The target is a MaoC-like domain-containing protein from Bacillales.

Target sequence: MSQRILVTTEAIHQYADASKDMAPIHLIEDAAIKAGYKRPVAHGMYIMGLAQSLYLQEHPSHWISTFQMKFHKPLFVDTVAIFNFEYSYGSIQVTVTEDCGEVVASGTFDVIEVTL

Starting minibinder sequence: MSNIEKFKEDLKKLLKEEGISYFEYPGNAMMLYSEKELSDEVIKKIEELAKKHGVDVDLGKAPADPAYLPFPNSSLPKYYFIRVSEKENQ

All structures and binding effects described here are computed predictions, with no experimental measurements behind them.

## Step 1: F23W

Q: What happens when F23W enlarges an aromatic side chain on the binder's first strand?

A: Predicted binding is reduced. Tryptophan lies against the same target residues as Phe23 (Gln14, Tyr15, Ala18 and Tyr46), and the backbone of binder Pro26 even gains a hydrogen bond to target Ser53. The contacts do not explain the loss, though the larger ring may fit less comfortably. The starting design remains the current lead.

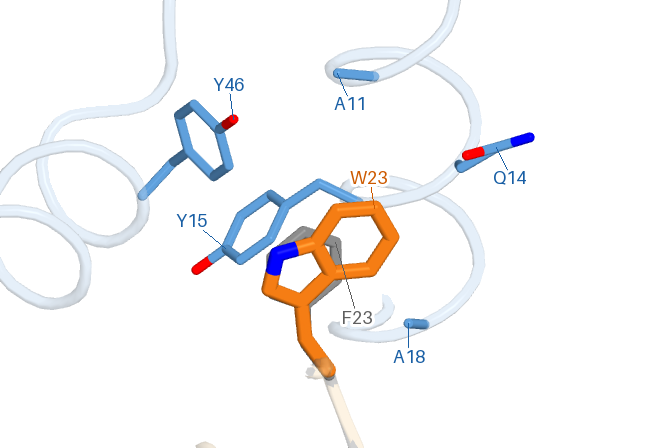
F23W near target Ala11, Gln14, Tyr15, Ala18 and Tyr46, with the old side chain in gray, the new one in orange and target residues in blue. The close-ups each come from a single predicted structure, whose polar contacts are dashed; the text counts only contacts that most of the models share.

## Step 2: R83L

Q: R83L replaces arginine with leucine on the binder's fourth strand. How does the design fare?

A: The modelled interface deteriorates. Arg83 hydrogen-bonds to the target backbone at Leu56, His59, Pro60 and His62 and rests against Leu56 and Trp63. Leucine keeps only the Leu56 contact, and the binder shifts, gaining some hydrogen bonds elsewhere while its Tyr25 loses one to target Tyr46. The likely cause is that a hydrocarbon side chain cannot donate hydrogen bonds to backbone carbonyls. Arg83 stays.

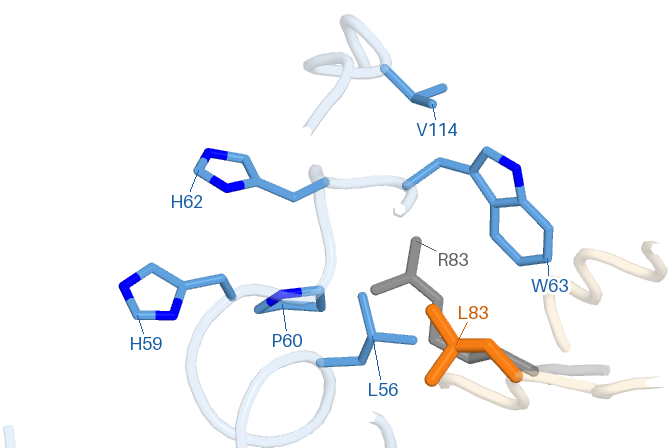
R83L beside target Leu56, His59, Pro60, His62 and Trp63.

## Step 3: A62F

Q: What is the effect of A62F, which puts an aromatic ring in a binder loop?

A: Predicted binding is improved. Ala62 has no lasting contact with the target, whereas phenylalanine reaches Met45, Met48, Gly49 and Gln52 on a target helix and Phe67 on a target strand. Binder Arg83 also settles against target Pro60. The ring probably covers a largely hydrophobic patch that alanine is too short to reach. This variant becomes the current lead.

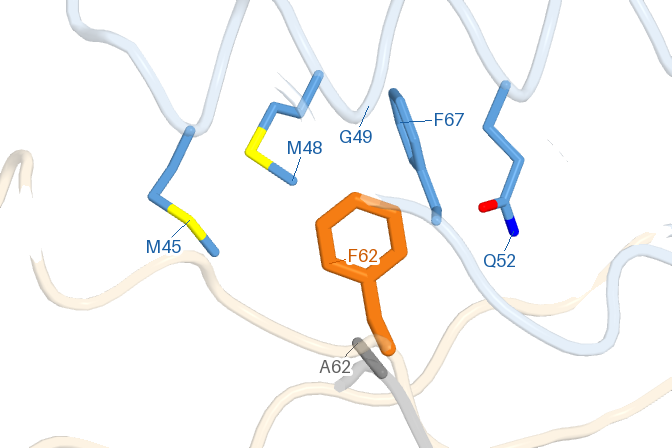
A62F among target Met45, Met48, Gly49, Gln52 and Phe67.

## Step 4: Y68R

Q: Y68R swaps a tyrosine in a binder loop for arginine. What follows?

A: The substitution reduces predicted binding. In the current lead, Tyr68 leans on target Lys70 and Phe71, while arginine only grazes target Met69. A flexible, charged side chain seems a poor replacement for the ring's flat surface, so Tyr68 is retained.

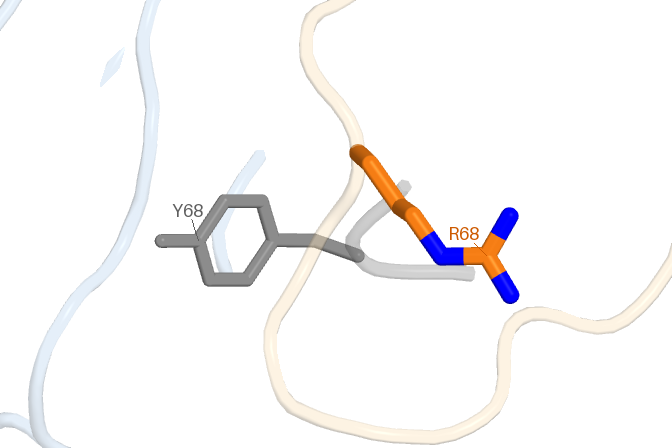
Y68R, with the old binder laid onto the new pose and no target residue close enough to be drawn.

## Step 5: F62M

Q: How does F62M, which places methionine at binder loop position 62, compare with the current lead?

A: The modelled interface deteriorates. Methionine still meets target Met45, Met48 and Gln52 but gives up Gly49 and Phe67. Both side chains are hydrophobic, which suggests that the breadth and rigidity of the ring also matter. Phe62 is kept.

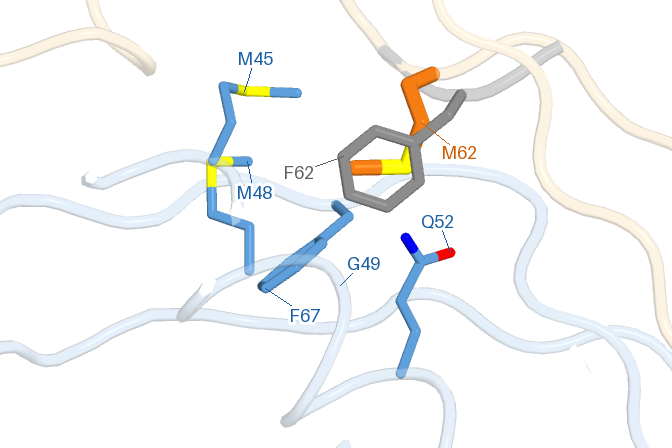
F62M shown with target Met45, Met48, Gly49, Gln52 and Phe67.

## Step 6: Y79M/S85K

Q: Y79M/S85K changes two residues on the binder's fourth strand. What is their combined effect?

A: Together they improve predicted binding. Met79 contacts target Met45, as the tyrosine does. Ser85 has no consistent partner, but the longer lysine donates a hydrogen bond to the backbone of target Pro60. Elsewhere, binder Tyr33 gains a hydrogen bond to target Tyr15, and binder Tyr68 and Leu69 meet target Gln68 and Met45, respectively. Neither substitution is tested alone, so the credit cannot be divided. Both enter the current lead.

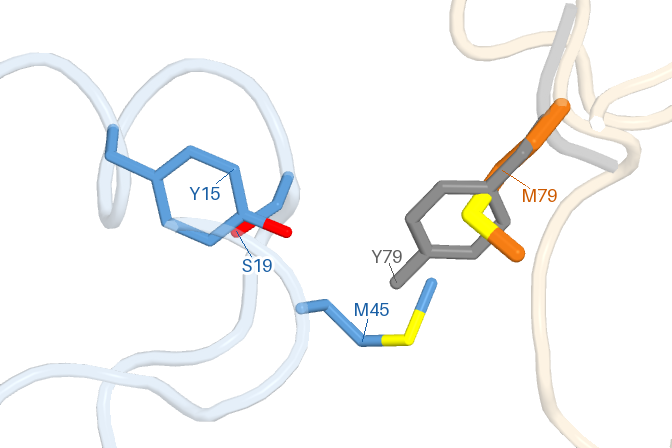
Y79M near target Tyr15, Ser19 and Met45.

## Step 7: L59F

Q: What does L59F do by adding bulk to the binder's third strand?

A: Predicted binding is essentially unchanged. Leucine and phenylalanine both merely brush target Trp63, so this position appears peripheral. Binder Pro63 and Lys85 gain packing against target Gln52 and Pro60, respectively, while binder Tyr33 loses its hold on target Tyr15. The current lead keeps Leu59.

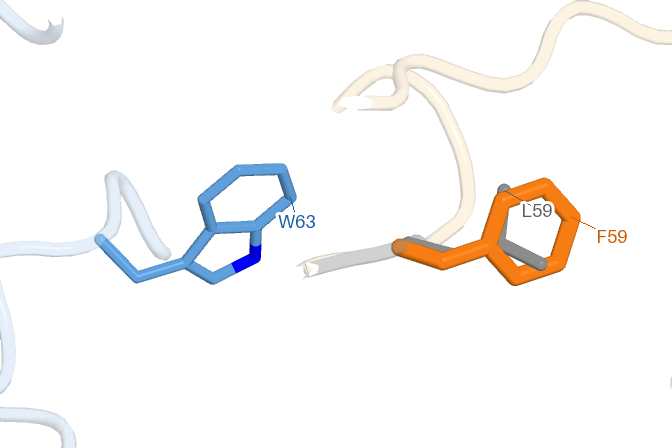
L59F next to target Trp63.

## Step 8: Y25V

Q: Y25V trades a tyrosine on the binder's first strand for the smaller valine. How does the interface respond?

A: The modelled interface fares about the same. Tyr25 hydrogen-bonds to the backbone of target Tyr46 and lies along Tyr46, Gly49, Leu50 and Ser53, whereas valine reaches only Ser53. However, binder Met31 now touches target Tyr15 and Gly49, which may make up for the missing ring. The substitution is not carried forward.

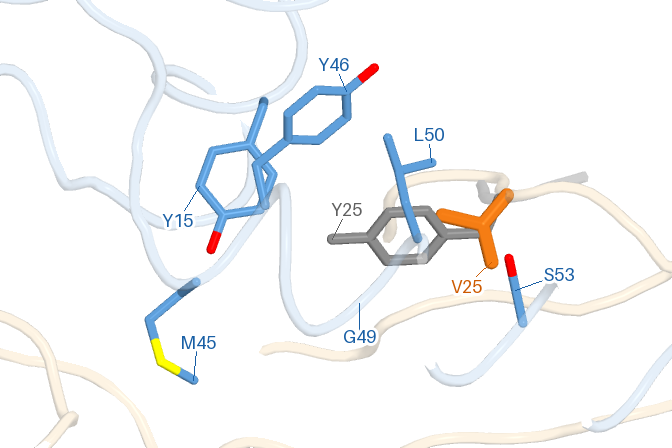
Y25V with target Tyr15, Tyr46, Gly49, Leu50 and Ser53.

## Step 9: D65V

Q: What comes of D65V, which makes an acidic residue in a binder loop hydrophobic?

A: There is little change in predicted binding. Asp65 forms a backbone-to-backbone hydrogen bond with target Phe67 and both touches and hydrogen-bonds to target Gln68. Valine loses these and only skims target Met48. Binder Ala64 gains contact with target Phe67, but binder Tyr68, Leu69 and Pro70 lose contacts. The contacts alone do not explain why this costs so little. Asp65 remains.

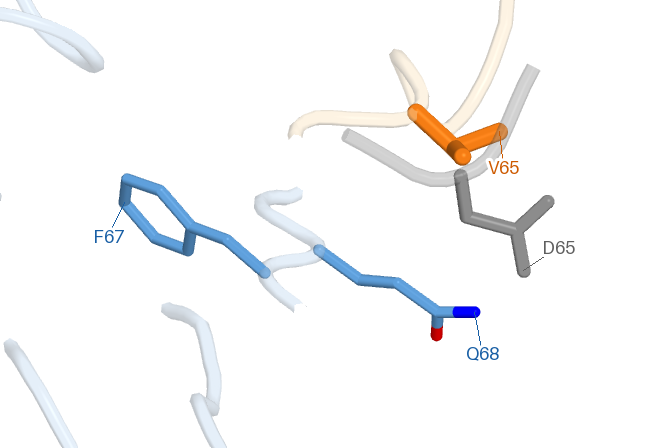
D65V beside target Phe67 and Gln68.

## Step 10: Y25D

Q: Y25D puts aspartate on the binder's first strand. What is the result?

A: Predicted binding is greatly reduced. The tyrosine's packing and its hydrogen bond to target Tyr46 disappear, leaving aspartate in faint contact with target Gly49, Leu50 and Ser53. Since valine is tolerated, losing the ring cannot be the whole explanation. More likely, a negative charge is costly against this mostly nonpolar stretch of helix, where it would shed water without gaining a partner. Tyr25 stays.

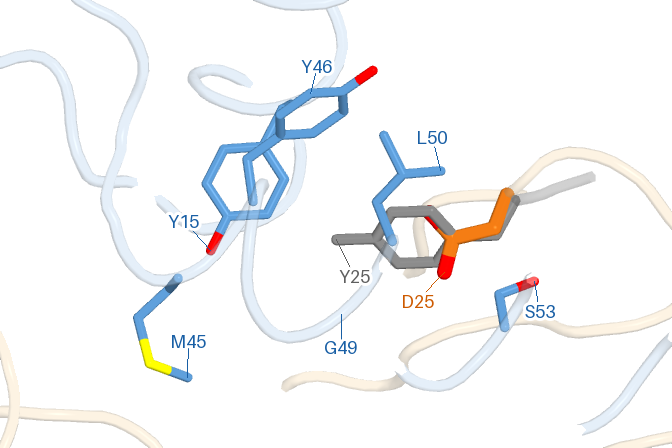
Y25D near target Tyr46, Gly49, Leu50 and Ser53.

## Step 11: R83V

Q: How does the design respond to R83V, which gives the binder's fourth strand a β-branched side chain?

A: Its modelled interface deteriorates. Valine touches target Leu56 and Trp63, but arginine's hydrogen bonds to the target backbone are gone, as is its packing against Pro60. Valine generally suits strands, yet it falls short here just as leucine does, which points to the hydrogen bonds as arginine's main contribution. The current lead retains Arg83.

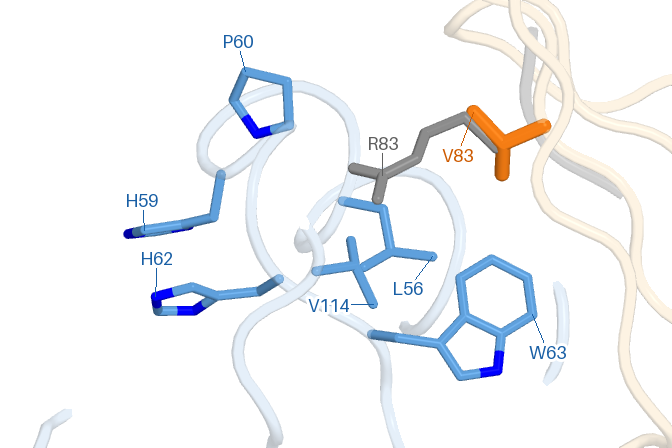
R83V among target Leu56, His59, Pro60, His62 and Trp63.

## Step 12: G27L

Q: G27L adds a side chain to a glycine in a binder loop. What happens?

A: Predicted binding is reduced. Gly27 hardly reaches target Gln57, while leucine sits against both Leu54 and Gln57. Elsewhere, binder Pro63 gains contact with target Gln52, and binder Phe81 loses target Trp63. That loss may outweigh the gains, or the loop may need glycine's backbone freedom. Gly27 is kept.

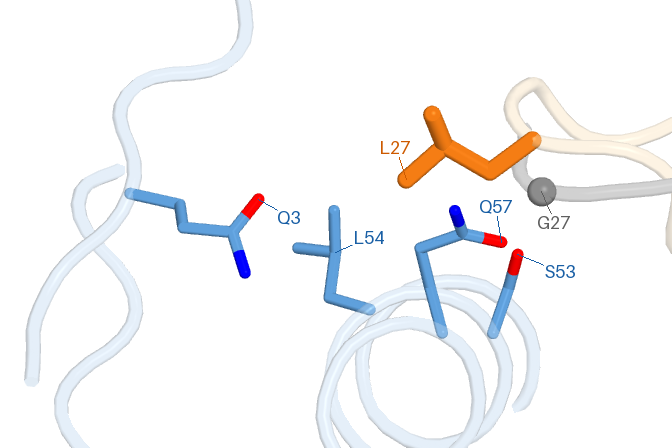
G27L with target Gln3, Ser53, Leu54 and Gln57.

## Step 13: Y33F

Q: What is the effect of Y33F, which removes a hydroxyl group from the binder's second strand?

A: The modelled interface improves. Phenylalanine gives up the hydrogen bond to target Tyr15 but keeps the ring's contacts with Tyr15, Ala18 and Ser19. Binder Phe23, Pro63 and Phe81 gain contacts with target Ala11, Gln52 and Gly49, respectively, although binder Pro70 leaves target Met45 and binder Arg83 loses its bond to target His59. Perhaps the hydroxyl's hydrogen bond does not repay the cost of taking it out of water. Y33F joins the current lead.

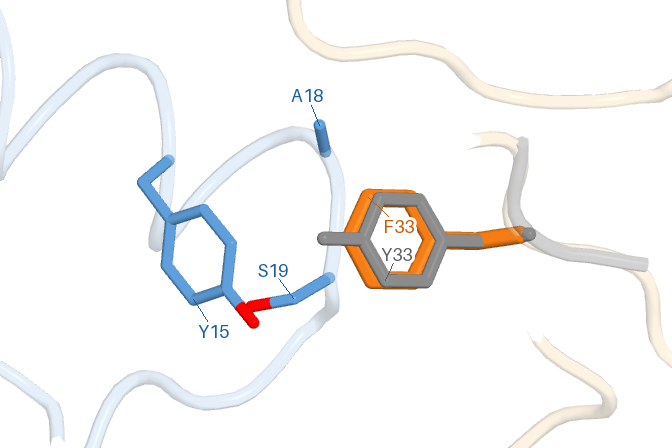
Y33F against target Tyr15, Ala18 and Ser19.

## Step 14: G60I

Q: G60I replaces a glycine on the binder's third strand with isoleucine. How does it fare?

A: It reduces predicted binding. Gly60 scarcely meets target Trp63, whereas isoleucine rests on Trp63 and Ser65. Nearby, binder Phe62 trades target Gly49 for Phe67, and binder Pro63 loses target Gln52. Binder Phe23 also loses target Ala11. The added bulk may nudge the neighboring binder loop out of its preferred position. Gly60 remains.

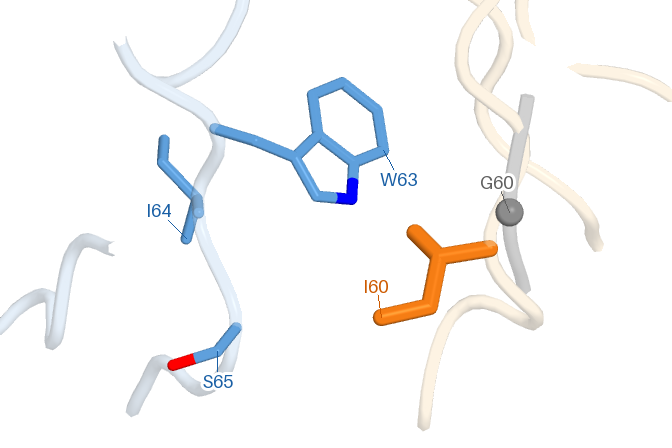
G60I beside target Trp63, Ile64 and Ser65.

## Step 15: Y25N

Q: What happens when Y25N places a small, neutral amide on the binder's first strand?

A: Predicted binding is roughly unchanged. In place of tyrosine's broad contact and its bond to target Tyr46, asparagine touches and hydrogen-bonds to target Ser53. As with valine, binder Met31 picks up target Tyr15 and Gly49, while other contacts come and go. Asparagine is close to aspartate in size, which supports charge as the problem with Y25D. The current lead keeps Tyr25.

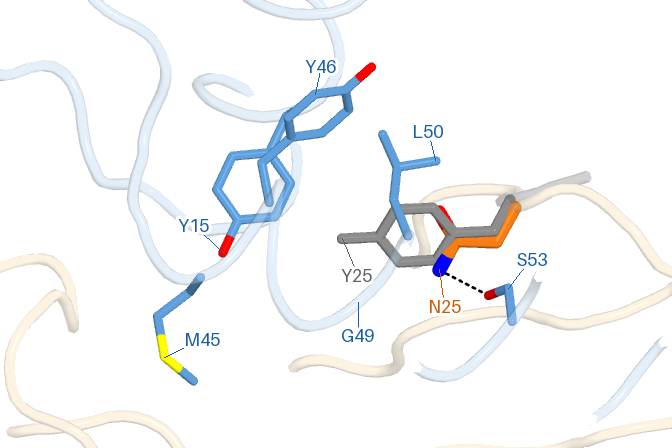
Y25N shown with target Tyr15, Tyr46, Gly49, Leu50 and Ser53.

## Step 16: A64L

Q: A64L lengthens a hydrophobic side chain in a binder loop. What follows?

A: The modelled interface is about as favorable as before. Ala64 lies at the fringe of target Met45, Met48 and Phe67, and leucine makes firmer contact with Met45. Binder Tyr68 gains target Met45 and Phe71, but binder Leu69 loses Met45, so the loop may mostly be redistributing its contacts. The substitution is not adopted.

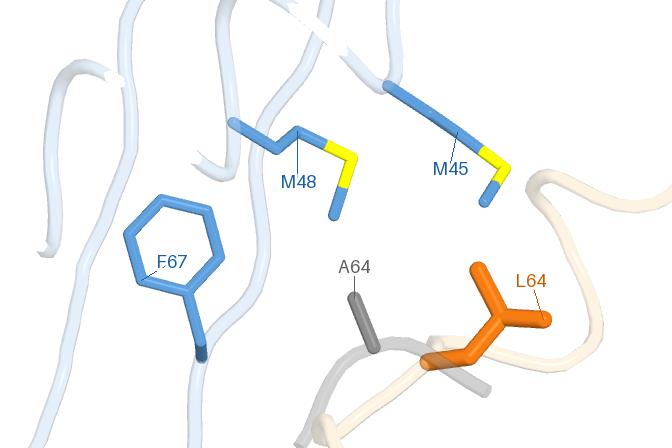
A64L near target Met45, Met48 and Phe67.

## Step 17: L59M

Q: What comes of L59M, which puts a more flexible side chain on the binder's third strand?

A: Predicted binding stays about level. Like leucine, methionine makes only glancing contact with target Trp63, and binder Phe23 loses its contact with target Ala11. Together with L59F, this suggests that the choice among these hydrophobic residues matters little here. Leu59 stays.

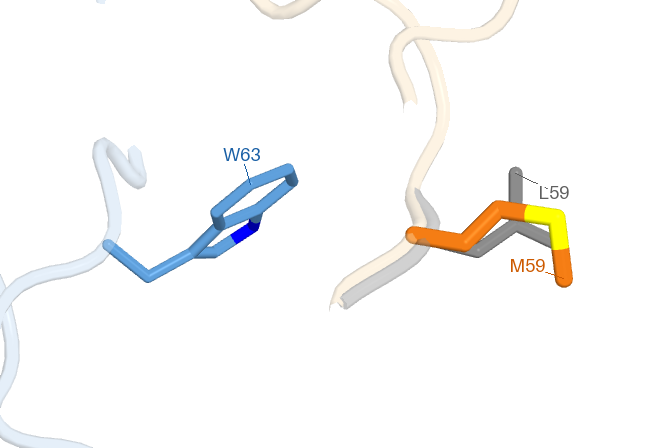
L59M next to target Trp63.

## The overall best design

The best design carries Y33F/A62F/Y79M/S85K. Its predicted binding is greatly improved over the start, and its interface is modelled with confidence.

Final sequence: MSNIEKFKEDLKKLLKEEGISYFEYPGNAMMLFSEKELSDEVIKKIEELAKKHGVDVDLGKFPADPAYLPFPNSSLPKMYFIRVKEKENQ

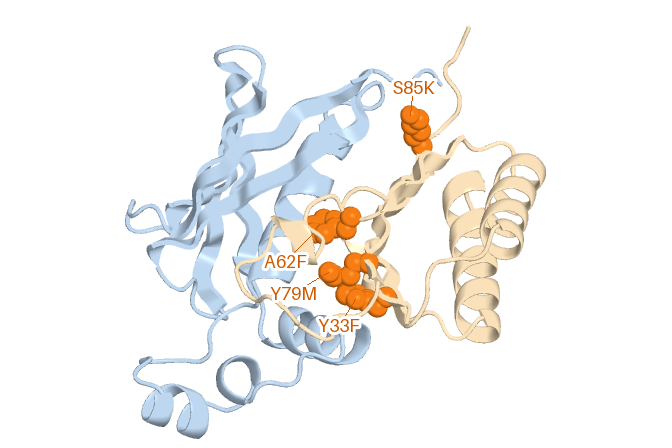
The whole final complex, with the target in pale blue, the binder in pale orange and side chains that differ from the start as orange spheres.

## What this target wants

The predictions favor aromatic rings laid against the target's helices. Binder Phe23 and Phe33 cover the area around target Tyr15, and do better than tryptophan and tyrosine, respectively. Binder Phe62 covers target Met45, Met48, Gly49 and Gln52, and outperforms both alanine and methionine. Binder Phe81 spans target Gly49, Gln52, Ser53, Leu56 and Trp63, though no substitution tests it.

At the target loop around Pro60, the models favor long hydrogen-bond donors that reach the backbone. Binder Arg83 is the clearest case. Binder Lys85 bonds to the same loop, but its benefit is seen only together with Met79, which touches target Met45.

Binder position 25 accepts tyrosine, valine or asparagine, and the substitutions tried at 59, 64 and 65 make little predicted difference. The predictions argue most strongly against aspartate at 25, and also against aliphatic residues at 83, arginine at 68, and bulky replacements for Gly27 or Gly60, even where these add contacts.